# Side-chain preferences at a nanobody interface with a DUF86 protein

A helix-borne histidine, with a tryptophan and several glutamates for neighbours, marks the site considered here on a DUF86 domain-containing protein from Candidatus Desantisbacteria. The binder is a nanobody. All structures and binding changes are computational predictions, not experimental observations.

Target sequence: MKDEDKDKFFIHSIFEEIKKIENFVENETYATFIKDEKLQYAIYKAFENIGEASKNISTGLKEKHTDIPWRELAGLRDKLSHGYFGIDCERIWEAVHRDVPAVKAGIEKLINE

Starting nanobody: QVQLVESGGGLVQAGGSLRLSCAASGRTFIIVESGWFRQAPGKEREIVGAIKFVGSKLYYADSVRGRVTISRDYAQNTVYLQMNSLKPEDTAVYYCAALDERGGRVALRPDAYDYWGQGTQVTVSS

Backbone model:
């Protein structure tokens, strides 16, 4: 698969995972989120998929789109699992409301080009 | 607890621009939406604009549409209100507000917001 085709595939994968996260949290609060272990794992897995996909995107594309925090994306899984007992619910919830919106704008632009 | 602090207000000539900042501290991870409100003397507090973080859903009041932009600095937990083409009727105390629970649409009413800053004065001279 050529670099352009691989990049397009992984960019779409990131966008789809972002949309899943948005759907999962649409009507949730932090209080309901911390009580829903299945939801916590689903969101954690979506972030893991985003991080892995971002690692497979070419350096050339990343250098053209520095408005997207590629390094932070690649490290998301480790950041969210660095808690004392595994999943850090506060960091996951924060990432949903900070990192997801920040990345979506750049990814959506790339998809629609 | 969430604390909000506005800055960037001041005196500006009509037609000028200002950028207001709202820095959040404390348990900021619970915030899901931020809003900007303003209150002129003798008037009720009114929405200027708001952003729901998931989906980046934006609202701007008709009185400011096309002249303001809400943006975020995600690393610093800060929300901005960029105001351009300012008019004397924009003179008011501007408040940053946040809420920690909301479904669906952007909240437009002041009573929907849980946290408030102390306000920053914007004065637009003729």
């Amino acid at each position: 698969m050529k670099d352009e085709d691989k990049d397009k595939f992984f960019i779409h994968s990131i966008f789809e995972e972002i949309k899943k996260i948005e759907n999962f949290v649409e009507n949730e609060t932090y209080a309901t989120f911390i009580k829903d272990e299945k939801l916590q794992y689903a969101i954690y897995k979506a972030f893991e998929n985003i991080g892995e996909a971002s690692k497979n995107i070419s350096t050339g594309l990343k250098e053209k789109h520095t408005d997207i925090p590629w390094r932070e994306l690649a490290g998301l899984r480790d950041k969210l699992s660095h808690g004392y007992f595994g999943i850090d619910c506060e960091r996951i919830w924060e990432a949903v409301h900070r990192d997801v919106p920040a990345v979506k704008a750049g990814i959506e632009k790339l998809i629609n080009e | 607890q969430v604390q909000l602090v506005e800055s960037g207000g001041g005196l500006v000539q009509a037609g000028g621009s200002l950028r207001l900042s709202c820095a959040a501290s404390g348990r900021t991870f619970i915030i899901v939406e931020s809003g900007w409100f303003r209150q002129a003397p003798g008037k009720e507090r009114e929405i200027v604009g708001a952003i729901k973080f998931v989906g980046s859903k934006l609202y701007y009041a008709d009185s400011v549409r096309g002249r303001v932009t809400i943006s975020r600095d995600y690393a610093q937990n800060t929300v901005y209100l960029q105001m351009n083409s300012l008019k004397p009727e924009d003179t008011a105390v501007y408040y940053c507000a946040a809420l920690d629970e909301r479904g669906g649409r952007v909240a437009l009413r002041p009573d929907a917001y849980d946290y408030w800053g102390q306000g920053t004065q914007v004065t637009v001279s003729s």

Residues are numbered sequentially along each chain, not by an antibody scheme. Initially, the binder's Val32, Phe53 and Val54 surround target His97, whose backbone accepts a hydrogen bond from framework Arg72. Each candidate is made from and compared with the parent sequence, the best design so far.

## 1. V54Q/S56L

In the binder's CDR2, Val54 rests against target Glu22, Val25 and His97, while Ser56 grazes target Pro101. Computed binding goes down sharply, and the parent sequence stays. No reliable pose emerges, though a polar glutamine may suit the surface around Val25 less well than valine.

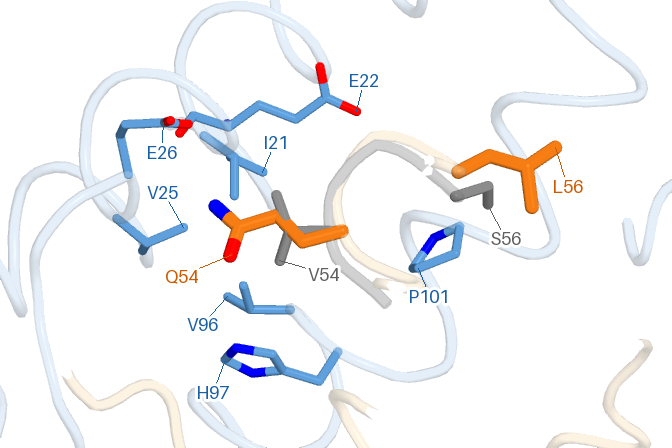
V54Q/S56L is laid onto the parent pose near target Glu22, Val25, His97 and Pro101, with old side chains gray, new ones orange and target residues blue. These views use one predicted model apiece and draw its polar contacts as dashes; the text goes by what most predictions agree on, which may be fewer bonds.

## 2. G55K/R105K

Gly55 in CDR2 lightly contacts target Glu22 and Lys104; Arg105 in CDR3 has no stable partner. The predicted effect is negative, and neither substitution is kept. Lysine might be expected to suit the nearby glutamate, but the binder's placement is too uncertain to explain the loss.

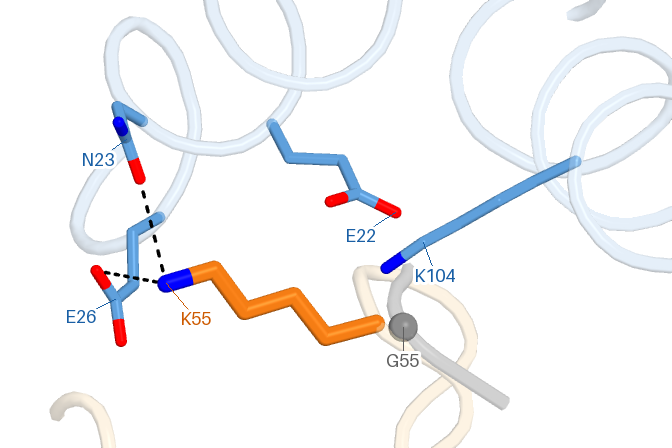
G55K is shown with target Glu22, Asn23, Glu26 and Lys104.

## 3. F29L/G103F/G104A

Phe29 in CDR1 lies against target Tyr30, Glu90 and Glu94, and both CDR3 glycines skim target Glu26. A large predicted loss rules the candidate out. Without a dependable pose, the missing aromatic ring and reduced loop flexibility are both possible causes.

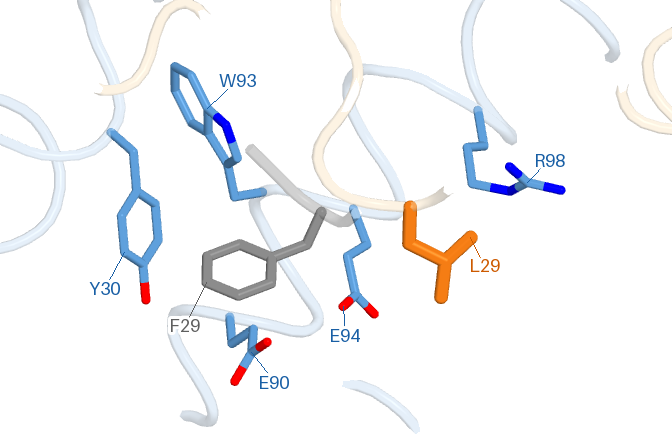
F29L appears among target Tyr30, Glu90, Trp93 and Glu94.

## 4. I31V/G55L

Ile31 in CDR1 only just reaches target His97, as binder Gly55 does target Glu22 and Lys104. Predicted affinity is much lower, so the parent sequence stands. The geometry is unresolved, but leucine plausibly fits poorly among these charged residues.

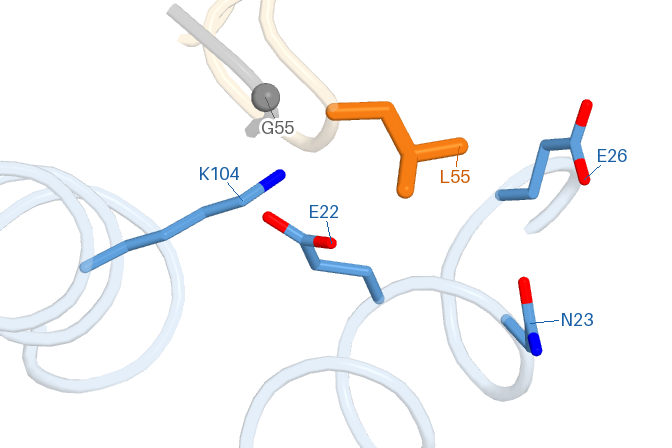
G55L is drawn beside target Glu22, Asn23, Glu26 and Lys104.

## 5. V32L/G55R

Val32 in CDR1 sits against target His97, and binder Gly55 borders target Glu22 and Lys104. The modelled interface deteriorates greatly, and the pair is discarded. No trustworthy pose results; leucine may crowd the histidine, although its effect cannot be separated from the arginine's.

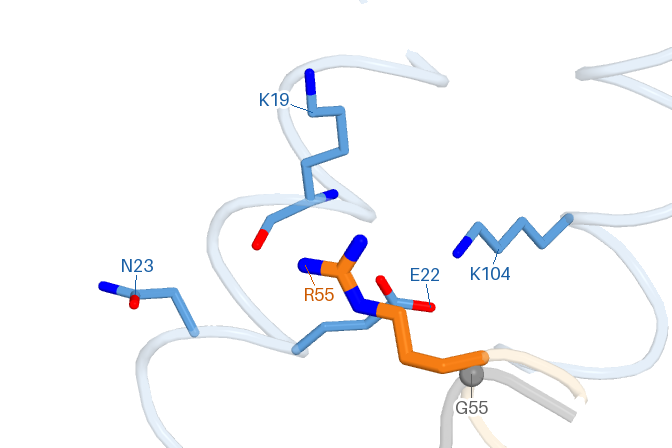
G55R is overlaid on the parent pose near target Lys19, Glu22, Asn23 and Lys104.

## 6. F29Y/R102G

Binder Phe29 contacts target Tyr30, Glu90 and Glu94, while Arg102 in CDR3 brushes target Glu26. Computed binding is essentially unchanged, and the parent sequence is retained. Tyr29 keeps the ring's contacts and adds a hydrogen bond to Glu90, Gly102 has no lasting partner, and binder Val32 reaches target Trp93. The new bond may merely replace one made with water.

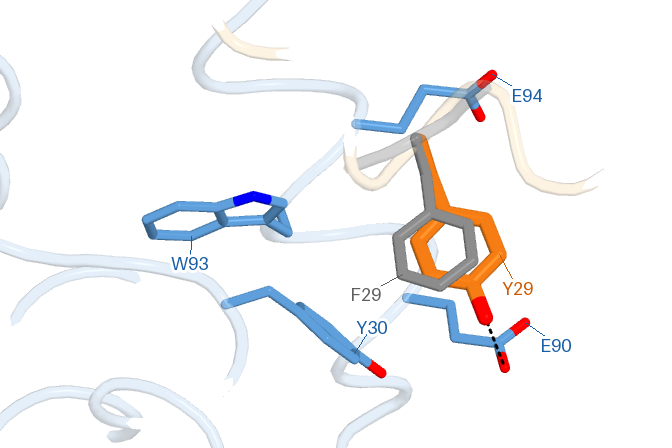
F29Y is shown with target Tyr30, Glu90, Trp93 and Glu94.

## 7. G55R/R102S

Both binder residues make marginal contacts, Gly55 with target Glu22 and Lys104, and Arg102 with target Glu26. Predicted affinity is higher, and this candidate becomes the parent sequence.

Arg55 lies along target Glu22, forms salt bridges with Glu22 and Glu26, and hydrogen-bonds to target Asn23. Ser102 still only grazes Glu26, and binder Val32 again meets target Trp93. Arginine's broad, positive guanidinium group can serve several acceptors at once, which probably explains the gain. Since candidate 5 also carries G55R, the accompanying substitution matters, and suspicion there shifts towards V32L.

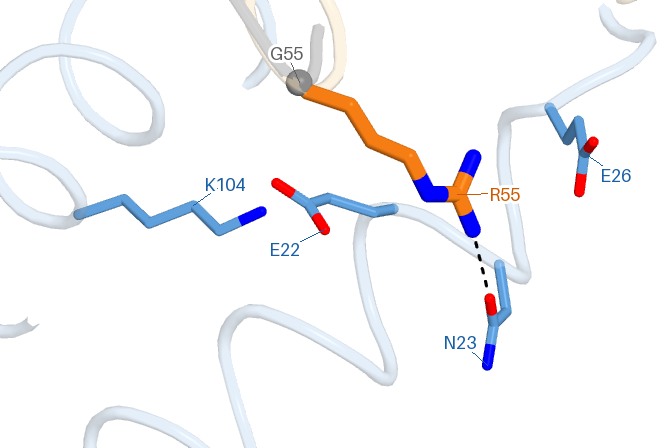
G55R appears with target Glu22, Asn23, Glu26 and Lys104.

## 8. S34T/F53Y/L108T

Phe53 in CDR2 leans on target His97, whereas Ser34 in CDR1 and Leu108 in CDR3 make no persistent target contact. The modelled interface improves, and all three substitutions are carried forward. Tyr53 stays against His97 and neither threonine engages the target, so the contacts do not account for the gain.

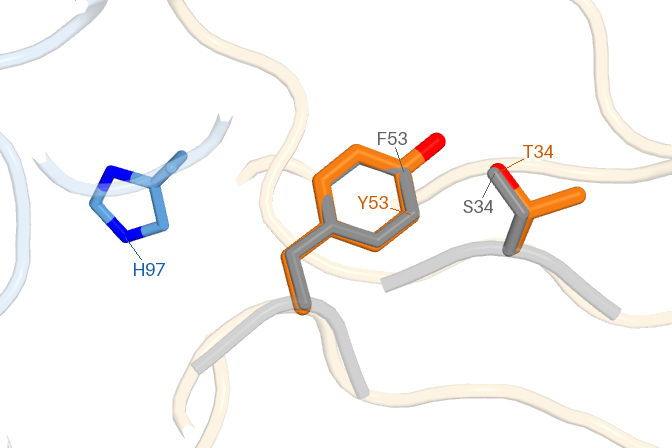
F53Y and S34T are drawn with target His97.

## 9. Y53H/G103K

Binder Tyr53 abuts target His97, and Gly103 in CDR3 skims target Glu26 and Asn27. The predicted effect is strongly negative, leaving the parent sequence in place. His53 still meets His97, now joined by binder Val54, while Lys103 only brushes Asn27. These modest changes explain little; the smaller ring or the loss of a flexible glycine could be responsible.

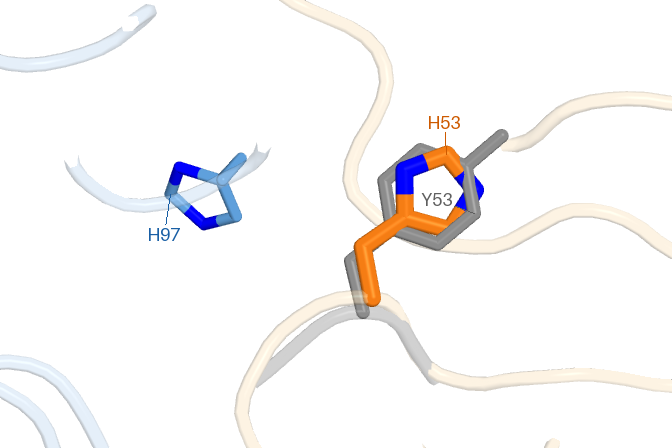
Y53H is shown beside target His97.

## 10. V32Q/R55Y

Binder Val32 contacts target Trp93 and His97, while binder Arg55 engages target Glu22, Asn23 and Glu26. Computed binding goes down steeply, and both substitutions are dropped. The binder cannot be placed reliably, but tyrosine lacks the charge for salt bridges, and glutamine may be too long or polar for position 32.

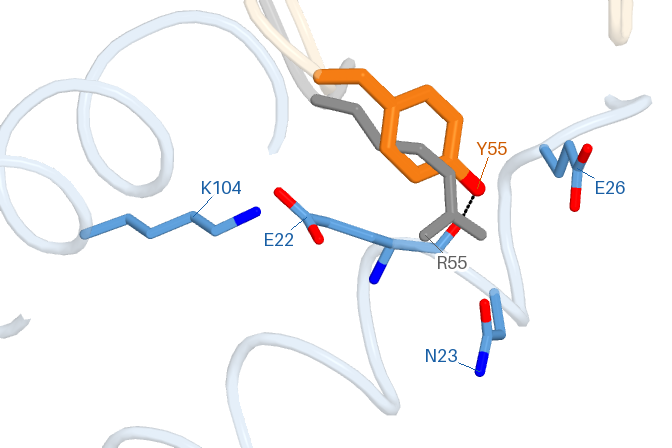
R55Y appears with target Glu22, Asn23, Glu26 and Lys104.

## 11. F29Y/I31N/V32T

Within CDR1, Phe29 rests on target Tyr30, Glu90 and Glu94, Ile31 grazes target His97, and Val32 meets target Trp93 and His97. The result is a large predicted loss, and the parent sequence remains.

Tyr29 adds hydrogen bonds to Glu90 and, through its own backbone, to Trp93, and binder Ile30 regains target Tyr30. Asn31 stays peripheral, while Thr32 keeps His97 but loses Trp93. Because F29Y is tolerated in candidate 6, the two polar replacements at 31 and 32 are likelier causes.

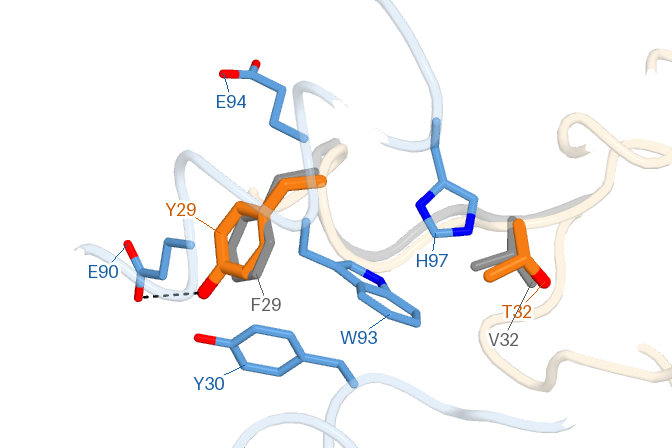
F29Y and V32T are drawn with target Tyr30, Glu90, Trp93, Glu94 and His97.

## 12. K52R/Y53S/K57E

In CDR2, Lys52 and Lys57 each form a salt bridge with target Glu26, and Tyr53 lies against target His97. Predicted affinity is far lower, so nothing is retained. No pose is well defined, but Glu57 would plausibly repel Glu26, and serine offers His97 little surface.

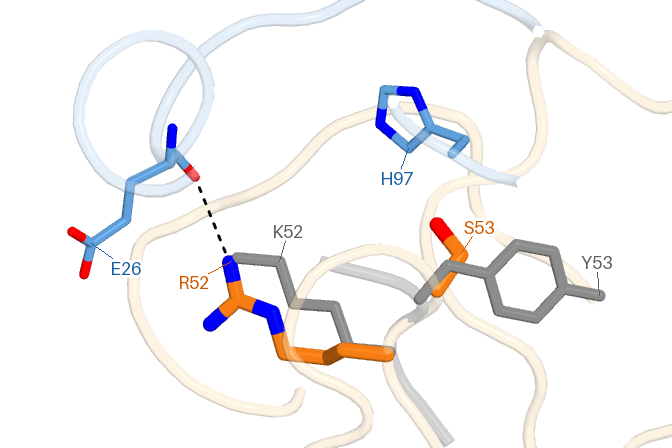
Y53S and K52R are shown with target Glu26 and His97.

## 13. V32A/E33G

Binder Val32 sits against target Trp93 and His97; its CDR1 neighbour Glu33 has no consistent target contact. Computed binding goes up substantially, making this the new parent sequence.

Ala32 scarcely reaches His97, and Gly33 has no partner. Elsewhere, binder Ile30 contacts target Tyr30, binder Arg55 adds a hydrogen bond to the backbone of target Glu22, and CDR3's Asp100 replaces Glu101 against target Thr29. Smaller side chains may let the surrounding loops settle closer, and removing a negative charge may suit this acidic site. Neither substitution is tested alone.

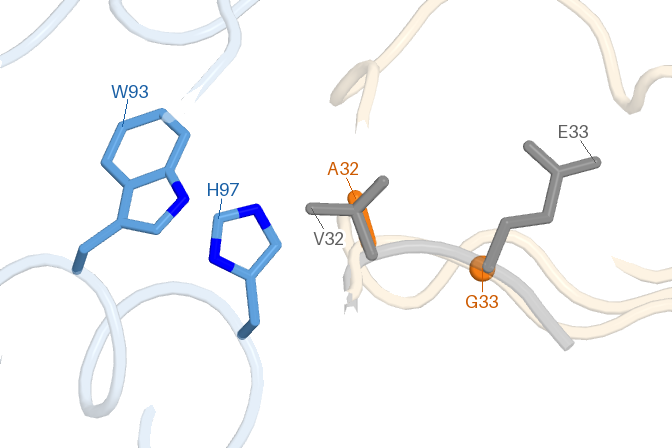
V32A/E33G appears beside target Trp93 and His97.

## 14. V54H/S102H

Binder Val54 contacts target Glu22 and Val25. Binder Ser102 now nestles against target Val25 and His97, hydrogen-bonds to that histidine, and makes backbone-to-backbone bonds with target Asn27 and Glu28. The modelled interface deteriorates severely, and the candidate is set aside.

His54 keeps Glu22 but exchanges Val25 for target Glu26, to which it hydrogen-bonds. His102 touches target Val25 and Trp93 and bonds to His97 and the Val25 backbone, yet loses the pairing with Asn27 and Glu28. Binder Arg55 gives up its backbone bond and approaches the like-charged target Lys104, while binder Asp100 and Glu101 leave target Thr29 and Asn27. Although binder Ala32 gains contact with His97, the added bulk appears to displace CDR2 and CDR3.

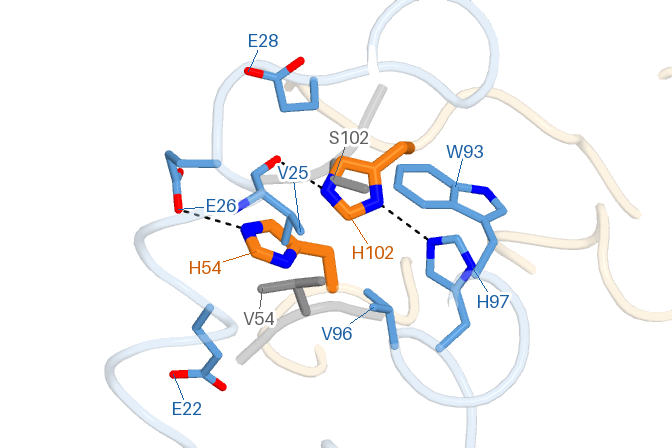
V54H/S102H is drawn with target Glu22, Val25, Glu26, Trp93 and His97.

## 15. Y53T/E101Y/S102H

In the binder, Tyr53 meets target His97, Glu101 meets target Asn27, and Ser102 links target Val25, Asn27, Glu28 and His97. A large predicted loss leaves the parent sequence unchanged. The pose is uncertain; the recurrence of S102H suggests limited room at 102, though losing the ring at 53 could also contribute.

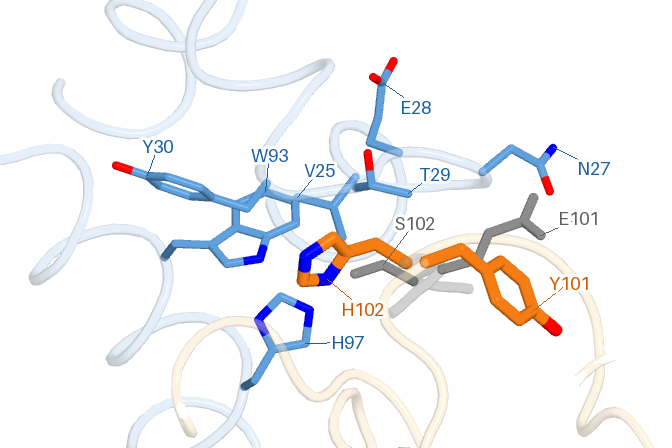
S102H and E101Y are laid onto the parent pose near target Val25, Asn27, Glu28, Thr29 and His97.

## 16. A32N/E101N

Binder Ala32 brushes target His97, and binder Glu101 rests on target Asn27. Predicted affinity is much lower, and neither substitution survives. Asn32 presses against His97, while Asn101 only grazes target Thr29. Binder Lys57 gains a salt bridge with target Glu26, but binder Asp100 leaves Thr29, and binder Ser102 loses target Val25 and its backbone bond to Asn27. Either substitution could be unseating CDR3.

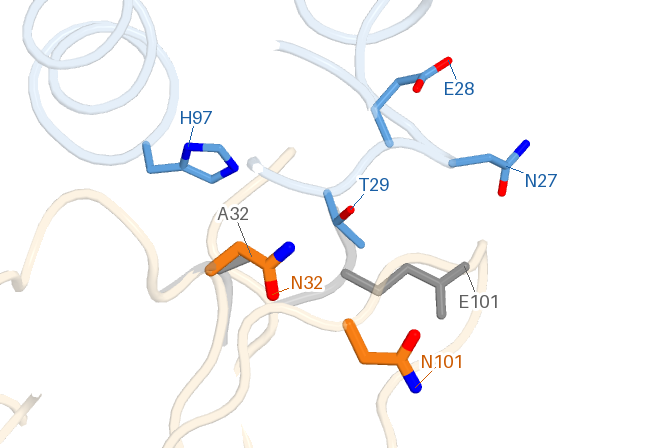
A32N/E101N is shown with target Asn27, Glu28, Thr29 and His97.

## 17. F29Y/Y53R/R55F

The binder's Phe29 contacts target Tyr30, Glu90 and Glu94, its Tyr53 meets target His97, and its Arg55 bonds to target Glu22, Asn23 and Glu26. The predicted effect is heavily negative, so the parent sequence holds. No credible pose is available, but phenylalanine cannot reproduce Arg55's polar bonds, and arginine may replace the ring at 53 poorly.

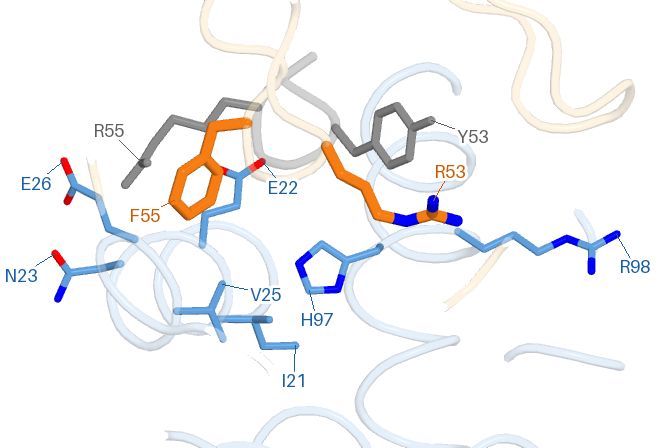
R55F and Y53R appear with target Glu22, Asn23, Glu26, His97 and Arg98.

## 18. R55K/E101I

Binder Arg55 bridges target Glu22 and Glu26 and hydrogen-bonds to target Asn23 and the Glu22 backbone; binder Glu101 touches target Asn27. Computed binding goes down a long way, and the pair is rejected. Lys55 lies against Glu22 without any of those bonds, whereas Ile101 keeps Asn27 and adds target Thr29. Together with candidate 2, this suggests that positive charge at 55 is insufficient without arginine's reach and bonding geometry.

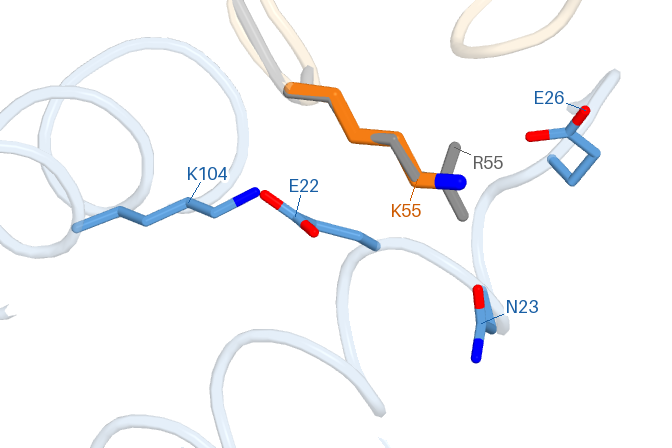
R55K is drawn beside target Glu22, Asn23, Glu26 and Lys104.

## The resulting design and the target's preferences

Candidate 13 is the best design overall, carrying V32A/E33G/S34T/F53Y/G55R/R102S/L108T. Its interface is modelled with confidence, and its predicted affinity is far higher than that of the starting nanobody.

Final sequence: QVQLVESGGGLVQAGGSLRLSCAASGRTFIIAGTGWFRQAPGKEREIVGAIKYVRSKLYYADSVRGRVTISRDYAQNTVYLQMNSLKPEDTAVYYCAALDESGGRVATRPDAYDYWGQGTQVTVSS

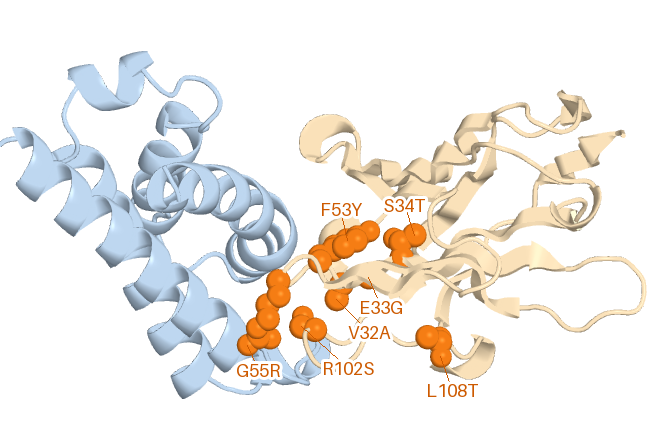
The final complex shows the target in pale blue and the binder in pale orange, with side chains that differ from the start as orange spheres.

Because the substitutions come in groups, preferences at single positions remain inferences. The predictions favor arginine at binder position 55, facing target Glu22, Asn23 and Glu26, and a small serine at 102, which bonds to target His97 while its backbone pairs with target Asn27 and Glu28. They also favor six-membered aromatic rings at binder positions 29 and 53, against target Tyr30 and His97 respectively, a compact valine at 54, and the small alanine–glycine pair at 32 and 33.

Further modelled support comes from CDR3's Asp100, Glu101 and Gly104 along the target loop, and from framework Arg72 and Tyr74, the latter against target Arg98, Pro101 and Ala102. The predictions disfavor bulky or polar residues at binder position 32, larger side chains at 54 and 102, replacement of the glycines at 103 and 104, an acid at 57, and lysine or hydrophobic residues at 55.